Charge and grease on one surface: a nanobody against phosphoribosylanthranilate isomerase

The target in this study was phosphoribosylanthranilate isomerase from Bacilli, an enzyme of tryptophan biosynthesis, and the site posed a mixed chemical problem. One side was a basic helix carrying His142, Lys145 and Arg146, with Arg141 beside it and the acidic Glu143 in its midst. Close by ran an apolar loop, Ile92 to Pro95, and near that lay Thr117, Tyr118 and another base, Lys53. A binder had to satisfy positive charges and greasy surface within a few residues of each other. Both the structures and the outcomes described here were computed, not measured: a model predicted each complex, and the modelled interface was then scored for binding.

Target sequence: MLVKICGLMEPEDVRAAVAAKADYLGFVFAPSKRQVTLQHARQLAKLIPSEIKKVGVFVDAPLTEVLQLIKSVPLDLVQCHGNETNAYLNQIPIPVIKAFSMTNEFDSNSLTNCSATYLLIDKGSGGTGETFHWDDVTIPRHEQKRLFLAGGLTTEILQSANQYFHPFAVDVSSGVETNGKKDPQKIKAFIKKAKEVAINELSSSE

The binder was a nanobody, a single antibody domain that makes contact mainly through three loops, CDR1 to CDR3. Its residues are numbered sequentially along the chain, not by an antibody scheme.

Starting binder sequence: QVQLQESGGGLVQAGGSLRLSCAASGSTSNIKNMGWYRQAPGKQREFVAISFSRATDYAGSVKGRFTISRDNAKNTVYLQMNSLEPEDTAVYYCNVVVGETDYWGQGTQVTVSA

The predicted pose of the binder on its target:
Amino acid sequence: MLVKICGLMEPEDVRAAVAAKADYLGFVFAPSKRQVTLQHARQLAKLIPSEIKKVGVFVDAPLTEVLQLIKSVPLDLVQCHGNETNAYLNQIPIPVIKAFSMTNEFDSNSLTNCSATYLLIDKGSGGTGETFHWDDVTIPRHEQKRLFLAGGLTTEILQSANQYFHPFAVDVSSGVETNGKKDPQKIKAFIKKAKEVAINELSSSE
Amino acid sequence: QVQLQESGGGLVQAGGSLRLSCAASGSTSNIKNMGWYRQAPGKQREFVAISFSRATDYAGSVKGRFTISRDNAKNTVYLQMNSLEPEDTAVYYCNVVVGETDYWGQGTQVTVSA
């Protein structure tokens, strides 16, 4: 599986993800404990080789802000994690990941109607107490081929997650943290495991 | 049932170009996404390019050098590969999804000499 490490803030953690050959590195520009500024993201981006893609994460941001950050960091992808419409997404000139929260009210037609290049499915808000049950969701195979699976992923559940969703990529943030900070050893272990699970997926598709 | 046939592989010197073709036949209605993957000797099959609806994307290692395109009248997808490097040496596979089933081509060998 391809691997995204999200919410990076420190050079040490970026270096760990690069050395372990992550495919995507995520920087959060929306308000959160993981938020980075343009200048901070530019400094971190200097550590990232061109074959690893830089993802900017936004929540309902003004389009002009997104366009500036695409050029200035620079970004390779934009992740829209709010209520952004197809009309908004279509104005972004690089590939887009559109995030959806998994709740009991989740409608797979929302995935099919989305014009983004990639879809991301998140566990949903922990603040509501809702739990994402994999059994309650069916994702069509053609959507799985463009799916970033997120939401509480850890190294221990990657095998099951892949068998259930067959995602294009897995996305992790808190699952590679210790005491709220990214942990370079967990980053390395997660990436290694995700790459090993990809071997099993190739065997099963033959 | 869908059958995929890749062609256009071969031997090329570094800096050269190749164009791969993948012709789809059989029950080809409702193909929504097509992709190119590759497998080097002793390595796992890796993503190269995806075409979904009107959107395309590429692996970071091939971005700016490879272009995926489509001819709907011929049910054919192409991969234009420019500025080829020895690291691009692999068997290249076309992939489509119809219903719940992945369909793969037989693969076409691309060999880039130094």
């Amino acid at each position: 599986m391809l691997v995204k490490i999200c919410g990076l803030m420190e050079p040490e953690d970026v270096r760990a993800a690069v050395a372990a050959k992550a495919d995507y590195l995520g920087f959060v520009f929306a308000p959160s404990k993981r938020q980075v500024t343009l200048q901070h993201a530019r400094q971190l981006a200097k550590l990232i080789p061109s074959e690893i893609k830089k993802v900017g994460v936004f929540v309902d941001a003004p389009l002009t802000e997104v366009l500036q950050l695409i050029k200035s960091v620079p970004l390779d992808l934009v992740q829209c994690h709010g209520n952004e419409t197809n009309a908004y997404l279509n104005q972004i000139p690089i590939p887009v990941i559109k995030a959806f929260s998994m709740t009991n009210e989740f409608d797979s037609n929302s995935l099919t109607n989305c014009s983004a290049t990639y879809l991301l499915i998140d566990k949903g808000s922990g603040g509501t107490g809702e739990t994402f049950h994999w059994d309650d969701v069916t994702i069509p195979r053609h959507e799985q081929k463009r799916l970033f699976l997120a939401g509480g992923l850890t190294t221990e559940i990657l095998q099951s997650a892949n068998q259930y969703f067959h995602p294009f990529a897995v996305d992790v943030s808190s699952g590679v943290e210790t005491n709220g900070k990214k942990d370079p050893q967990k980053i390395k272990a997660f990436i290694k495991k995700a790459k090993e699970v990809a071997i099993n997926e190739l065997s099963s598709s033959e | 049932q869908v059958q995929l046939q890749e062609s256009g592989g071969g031997l090329v010197q570094a800096g050269g170009s190749l164009r791969l073709s993948c012709a789809a036949s059989g029950s080809t209605s409702n193909i929504k996404n097509m992709g190119w993957y590759r497998q080097a000797p002793g390595k796992q099959r890796e993503f190269v390019a995806i075409s979904f609806s009107r959107a395309t994307d590429y692996a970071g290692s091939v971005k700016g050098r490879f272009t995926i395109s489509r001819d709907n009248a011929k049910n054919t997808v192409y991969l234009q590969m420019n500025s080829l490097e020895p690291e691009d040496t692999a068997v290249y596979y076309c992939n489509v999804v119809v219903g719940e089933t992945d369909y793969w081509g037989q693969g076409t060998q691309v060999t880039v000499s130094a």

In the starting model, binder Asp57 in CDR2 formed a salt bridge with target Lys53 and also met Pro95 and Tyr118. In CDR3, Asp102 paired with Arg141 and Lys145, and Asn95 hydrogen-bonded to Lys145. In CDR1, Lys32 and Asn33 lay against His142. Framework residue Phe47 covered Leu2 and Phe168, while Lys63 paired with Asp76. This design was the first incumbent.

The first variant carried the mutation A55V, in CDR2, and it scored below the incumbent. Ala55 had rested against target Thr117, and Val55 did the same, while binder Glu100 gained a contact with Arg141. The added bulk was apolar but short, and it probably found no new surface to cover. The starting design remained the incumbent.

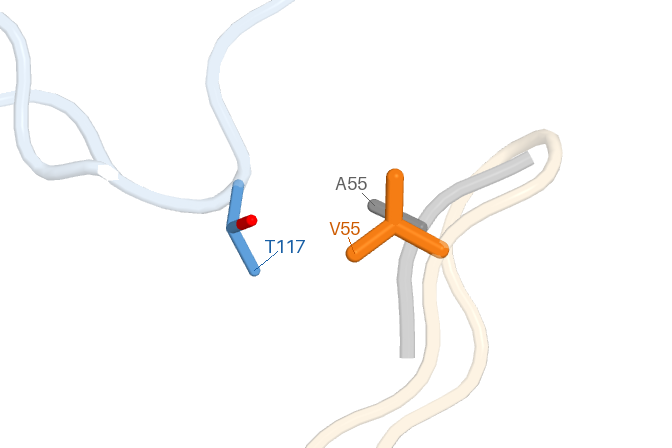
Close-up of A55V, with the old side chain in gray, the new one in orange and target residue Thr117 in blue. Each close-up shows one of several predicted models, with close polar atoms joined by dashes; some don't hold up in repeat predictions, and the text doesn't count them.

The mutation N95G, in CDR3, was strongly disfavored by the calculation. Asn95 had hydrogen-bonded to target Lys145. Glycine has no side chain to make such a bond, and it also loosens the backbone, either of which may have contributed. The model gave no trustworthy placement for the variant, so its new contacts could not be read. The incumbent was unchanged.

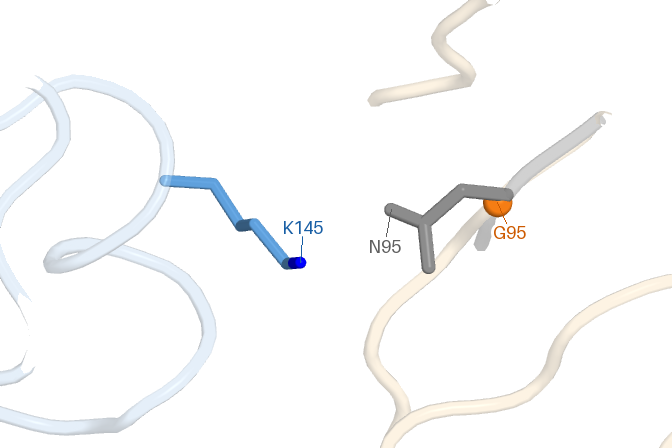
Close-up of N95G beside target residue Lys145.

I50P, at the start of CDR2, underperformed badly in silico. Ile50 had only grazed Tyr118, Lys145 and Arg146 on the target, so little direct contact was at stake. Proline restricts the backbone, however, and that may have disturbed the loop; again the predicted complex was too uncertain to interpret. The starting design was kept.

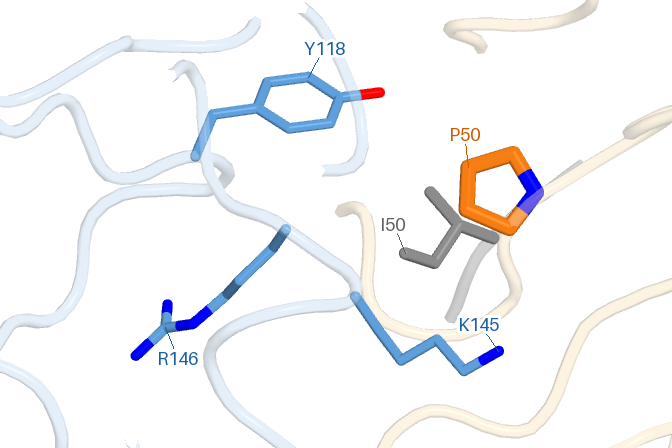
Close-up of I50P, with target residues Tyr118, Lys145 and Arg146.

The following variant combined N33I in CDR1 with D102E in CDR3, and it came out ahead in the prediction. Asn33 had used its side chain to hydrogen-bond to the backbone of His142; Ile33 gave that up and lay against His142 and Lys145 instead. Asp102 had paired with Arg141 and Lys145, whereas Glu102 kept its salt bridge only with Lys145 and also packed against it. An acid was retained beside a base, which plausibly helped, but the two mutations were never separated, so neither can claim the gain. Both were carried forward in the new incumbent.

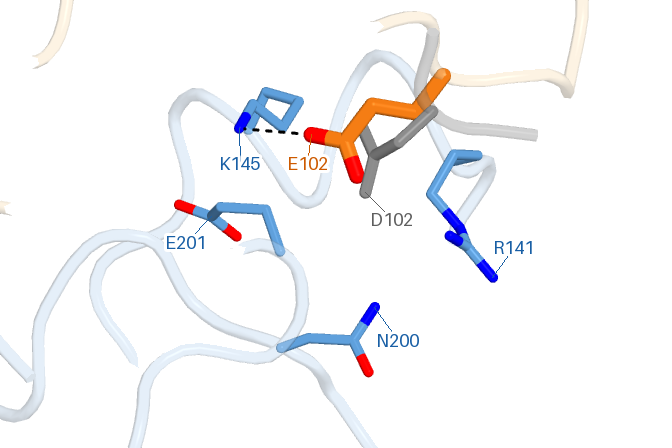
Close-up of D102E, with target residues Arg141, Lys145, Asn200 and Glu201.

A55H returned to CDR2, and the modelled interface deteriorated. Where Ala55 had packed on Thr117, His55 made only glancing contact with Ile92, Ile94, Ser115 and Thr117. Ile33 and Val97 of the binder also lost their contacts with Lys145. A polar ring was probably a poor partner for the isoleucines of this loop. The incumbent with Ile33 and Glu102 stood.

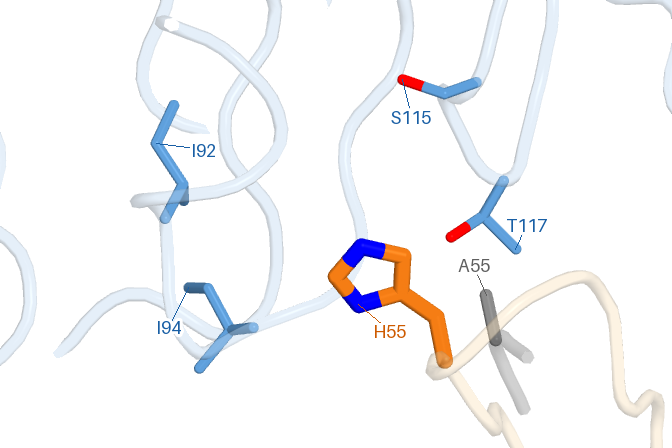
Close-up of A55H, with target residues Ile92, Ile94, Ser115 and Thr117.

V97L, in CDR3, ranked behind the incumbent. Val97 had packed on His142 and Lys145; Leu97 kept both and added Arg141. On contacts alone the larger side chain looked at least as good, so the contacts do not explain the result. Val97 was retained.

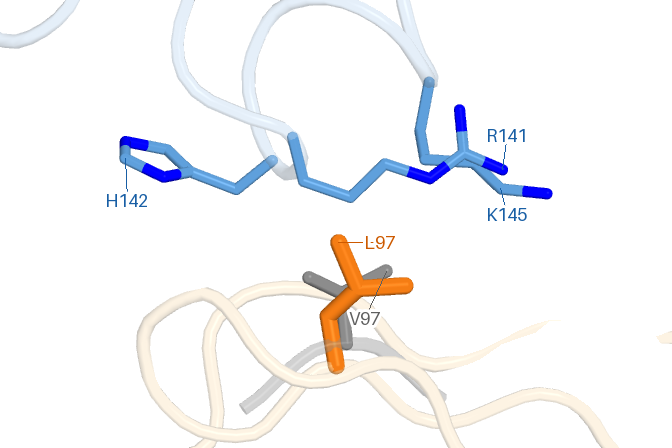
Close-up of V97L, with target residues Arg141, His142 and Lys145.

E100H, also in CDR3, fell far behind in the prediction. Glu100 had packed on Pro140, and its side chain had hydrogen-bonded to the backbone of Arg141. His100 turned to His142, packing on it and hydrogen-bonding to it, in part through its own backbone. Phe52 gained contacts with Ser115 and Ala116, but Ile33 lost His142 and Lys145, and Tyr37 lost a hydrogen bond to Lys145. Removing a negative charge from so basic a neighborhood was a likely cost. Glu100 stayed in the incumbent.

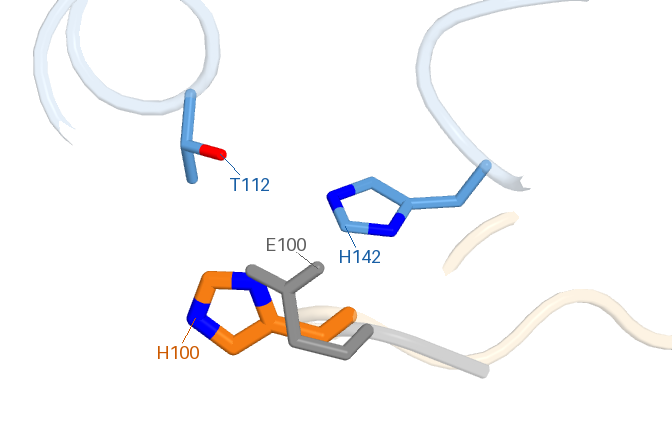
Close-up of E100H, with the old binder laid onto the new pose and target residues Thr112 and His142 shown.

T56M in CDR2 and E102T in CDR3 were tried together, and the calculation disfavored the pair heavily. Thr56 had been no more than a light neighbor of Pro95, whereas Glu102 had held a salt bridge with Lys145. Threonine carries no charge and could not replace that bridge, which may account for much of the loss, though the share due to T56M is unknown. No reliable pose emerged, and neither mutation was kept.

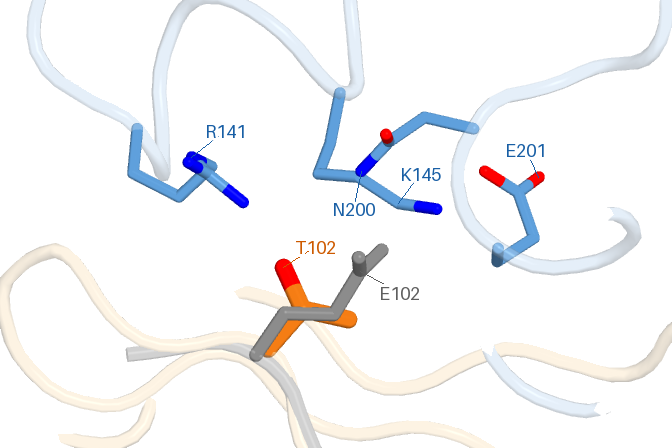
Close-up of E102T, with the variant laid onto the earlier design's pose and target residues Arg141, Lys145, Asn200 and Glu201 shown.

D57E, in CDR2, scored far below the incumbent, although it preserved the charge. Asp57 had bridged to Lys53, packed on Pro95 and Tyr118, and hydrogen-bonded to Tyr118. Glu57 still bridged to Lys53 and bonded to Tyr118, and it reached Tyr24 and Phe168 as well, but the whole pose shifted. Ile33 lost His142, Ala55 lost Thr117, and the backbone hydrogen bond from Tyr58 to Lys53 disappeared. The longer acid probably fitted only by displacing its neighbors. Asp57 was retained.

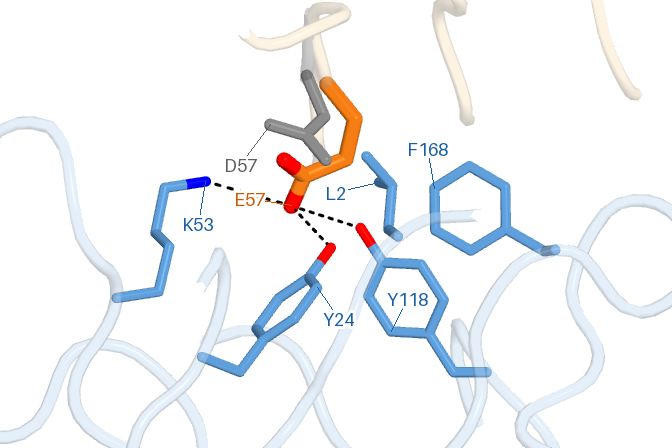
Close-up of D57E, with the old binder laid onto the new pose and target residues Leu2, Tyr24, Lys53, Tyr118 and Phe168 shown.

A59E, at the end of CDR2, likewise underperformed by a wide margin. Ala59 had just brushed Lys53, a base that might seem to invite an acid. In the model, Glu59 instead sat near target Asp23, and two negative charges in proximity repel, a plausible reason for the loss. Elsewhere, Glu100 exchanged Pro140 for His142, while Ile33 lost His142 and Val97 lost Lys145. The incumbent did not change.

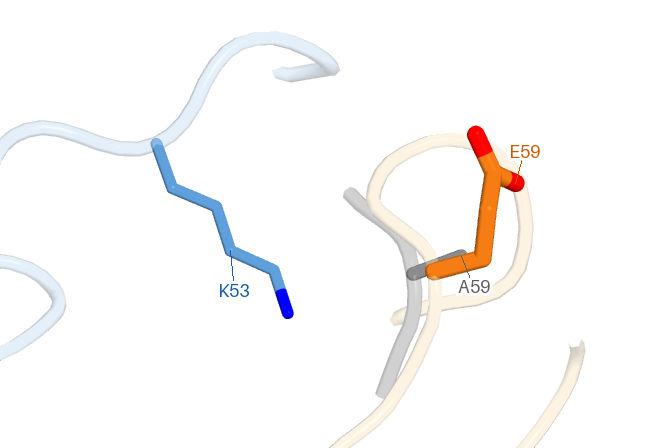
Close-up of A59E beside target residue Lys53.

The next variant paired D57E with E100W, and it too was far behind in silico. It altered both the acid facing Lys53 and the one whose side chain bonded to the backbone of Arg141. Tryptophan is bulky and uncharged, so it could not supply the acid's charge. D57E had already scored poorly alone, however, and with no dependable pose the effect of E100W cannot be isolated. Both original acids remained.

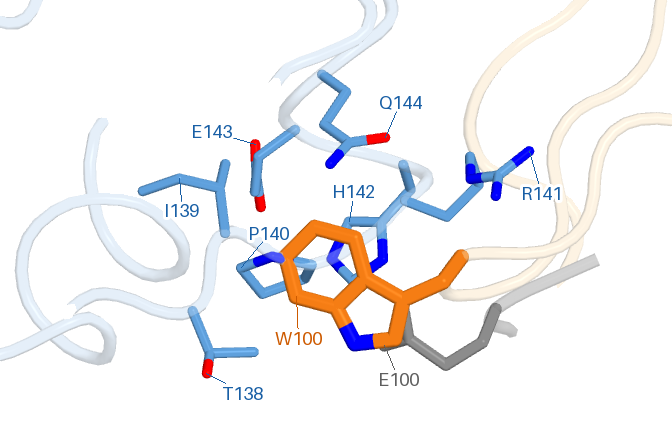
Close-up of E100W, with the variant laid onto the earlier design's pose and target residues from Thr138 to Gln144 shown.

A55M, again in CDR2, outperformed the incumbent in silico. Ala55 had touched Thr117; Met55 lay instead along Pro93, Ile94 and Pro95. Lys32 gained a salt bridge with Glu143, though it also came near the like-charged Arg146, and Phe52 gained Ser115. Against that, Ile33 lost its contacts with His142 and Lys145, and Tyr37 lost its hydrogen bond to Lys145. A long, flexible, apolar side chain probably suited the greasy loop. Met55 joined Ile33 and Glu102 in the new incumbent.

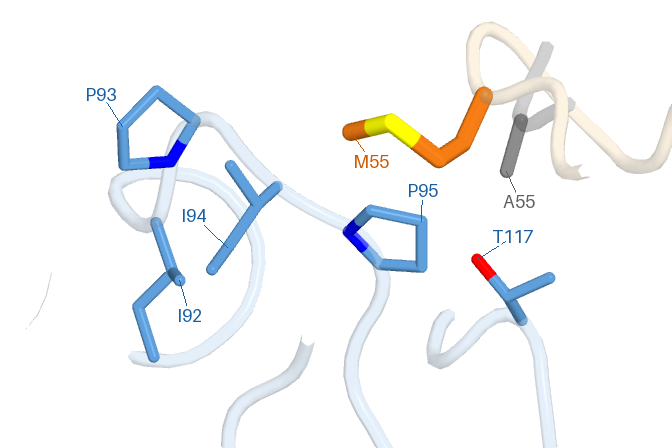
Close-up of A55M, with target residues Ile92, Pro93, Ile94, Pro95 and Thr117.

D57N and Y58N, neighbors in CDR2, were introduced together, and the variant scored far below the incumbent. Asp57 had supplied the salt bridge to Lys53, and Tyr58 had hydrogen-bonded to the same lysine through its backbone. Asparagine at 57 is neutral and cannot form the salt bridge, a likely part of the loss. The contribution of Y58N stayed open, since the model placed the variant without confidence. Both residues were left as they had been.

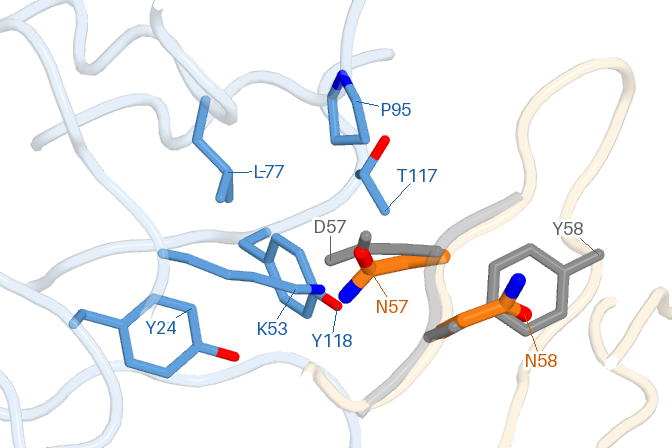
Close-up of D57N and Y58N, with the variant laid onto the earlier design's pose and target residues Tyr24, Lys53, Leu77, Pro95, Thr117 and Tyr118 shown.

Y58S, tested alone, was favored by the calculation. The backbone hydrogen bond to Lys53 survived, as might be expected of a contact that did not use the tyrosine side chain. Lys32 regained His142 and Tyr37 regained its bond to Lys145, but Arg54 lost a hydrogen bond to the backbone of Asn90, and Lys63 came close to the like-charged Lys54. These mixed changes do not firmly explain the gain. Ser58 entered the incumbent alongside Ile33, Met55 and Glu102.

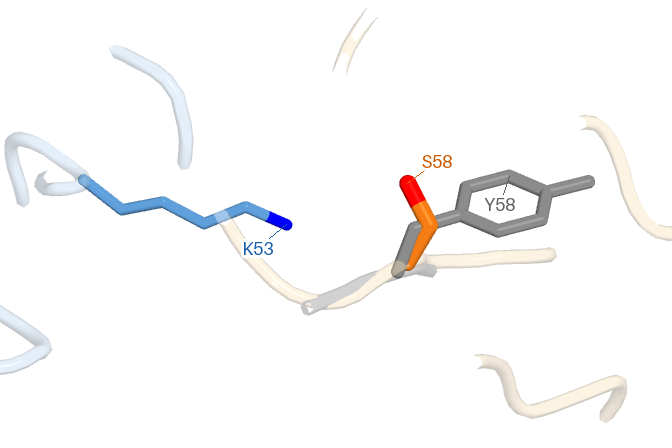
Close-up of Y58S beside target residue Lys53.

I50D, back at the start of CDR2, was very strongly disfavored by the calculation. Ile50 had lightly touched Thr117, Tyr118, Lys145 and Arg146. The nearby bases might have welcomed an acid, yet putting a charge in place of an apolar side chain was probably costly here. No pose could be trusted, and Ile50 stayed.

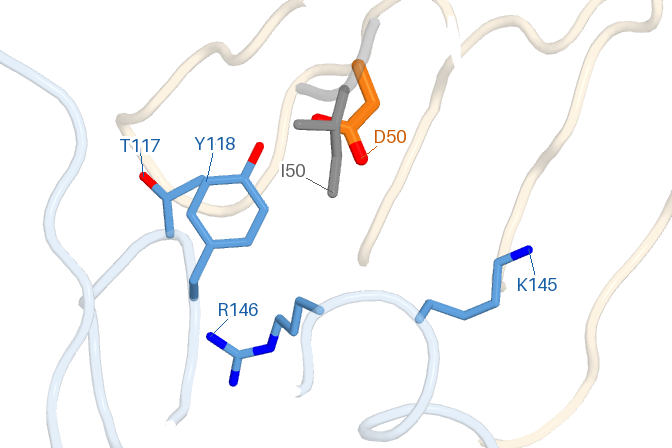
Close-up of I50D, with the variant laid onto the earlier design's pose and target residues Thr117, Tyr118, Lys145 and Arg146 shown.

S58Q scored level with the incumbent. Ser58 and Gln58 made the same backbone hydrogen bond to Lys53, so the longer polar side chain apparently added nothing that counted. With no gain to carry forward, Ser58 was kept.

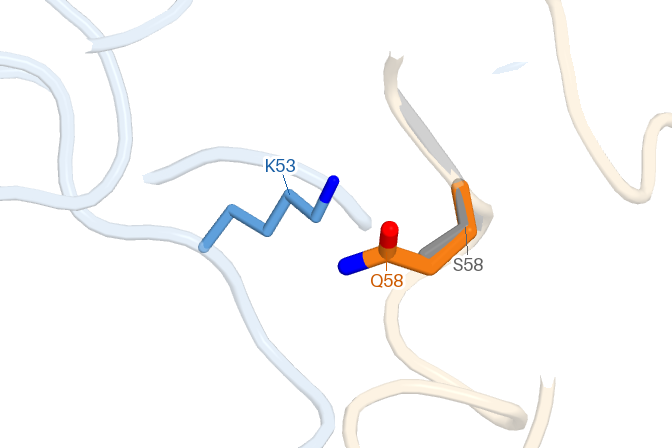
Close-up of S58Q beside target residue Lys53.

The overall best was therefore the incumbent carrying N33I, A55M, Y58S and D102E. It scored far above the starting design, and its predicted interface was a confident one.

Final binder sequence: QVQLQESGGGLVQAGGSLRLSCAASGSTSNIKIMGWYRQAPGKQREFVAISFSRMTDSAGSVKGRFTISRDNAKNTVYLQMNSLEPEDTAVYYCNVVVGETEYWGQGTQVTVSA

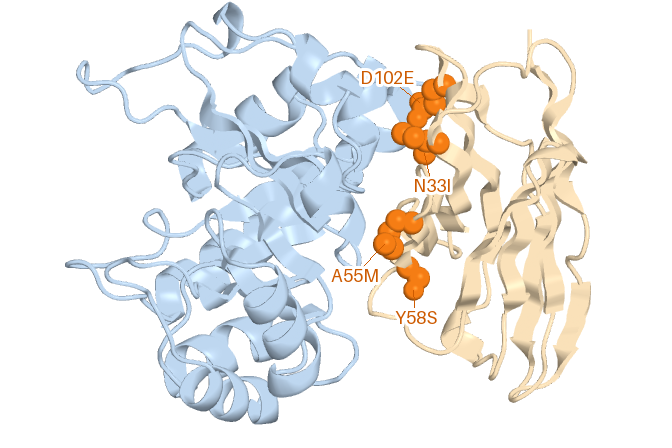
The whole final complex, with the target in pale blue, the binder in pale orange and the side chains that differ from the start as orange spheres.

What the predictions favored for this target was acids at a few exact places and an apolar reach between them. Position 57 carried the contact with Lys53 and Tyr118, and aspartate was the best residue tried: glutamate kept the charge but shifted the pose, and asparagine failed in a paired variant. In CDR3, the predictions favored an acid at 102, facing Lys145, although every change there came with another mutation. They also favored glutamate at 100 over histidine, and asparagine at 95 over glycine.

Position 55 favored a long, apolar side chain against Pro93, Ile94 and Pro95; valine was too short to gain from them, and histidine too polar. Position 50 favored isoleucine over proline or aspartate, and position 97 favored valine over leucine, for reasons the contacts leave unclear. At 58 the backbone made the contact, so serine and glutamine served equally well and tyrosine was not needed. Isoleucine at 33 arrived with D102E and no longer had a notable contact in the final model, so its value remains uncertain. The main things to avoid were an acid at 59, near Asp23, and the assumption that any acid near a lysine will help.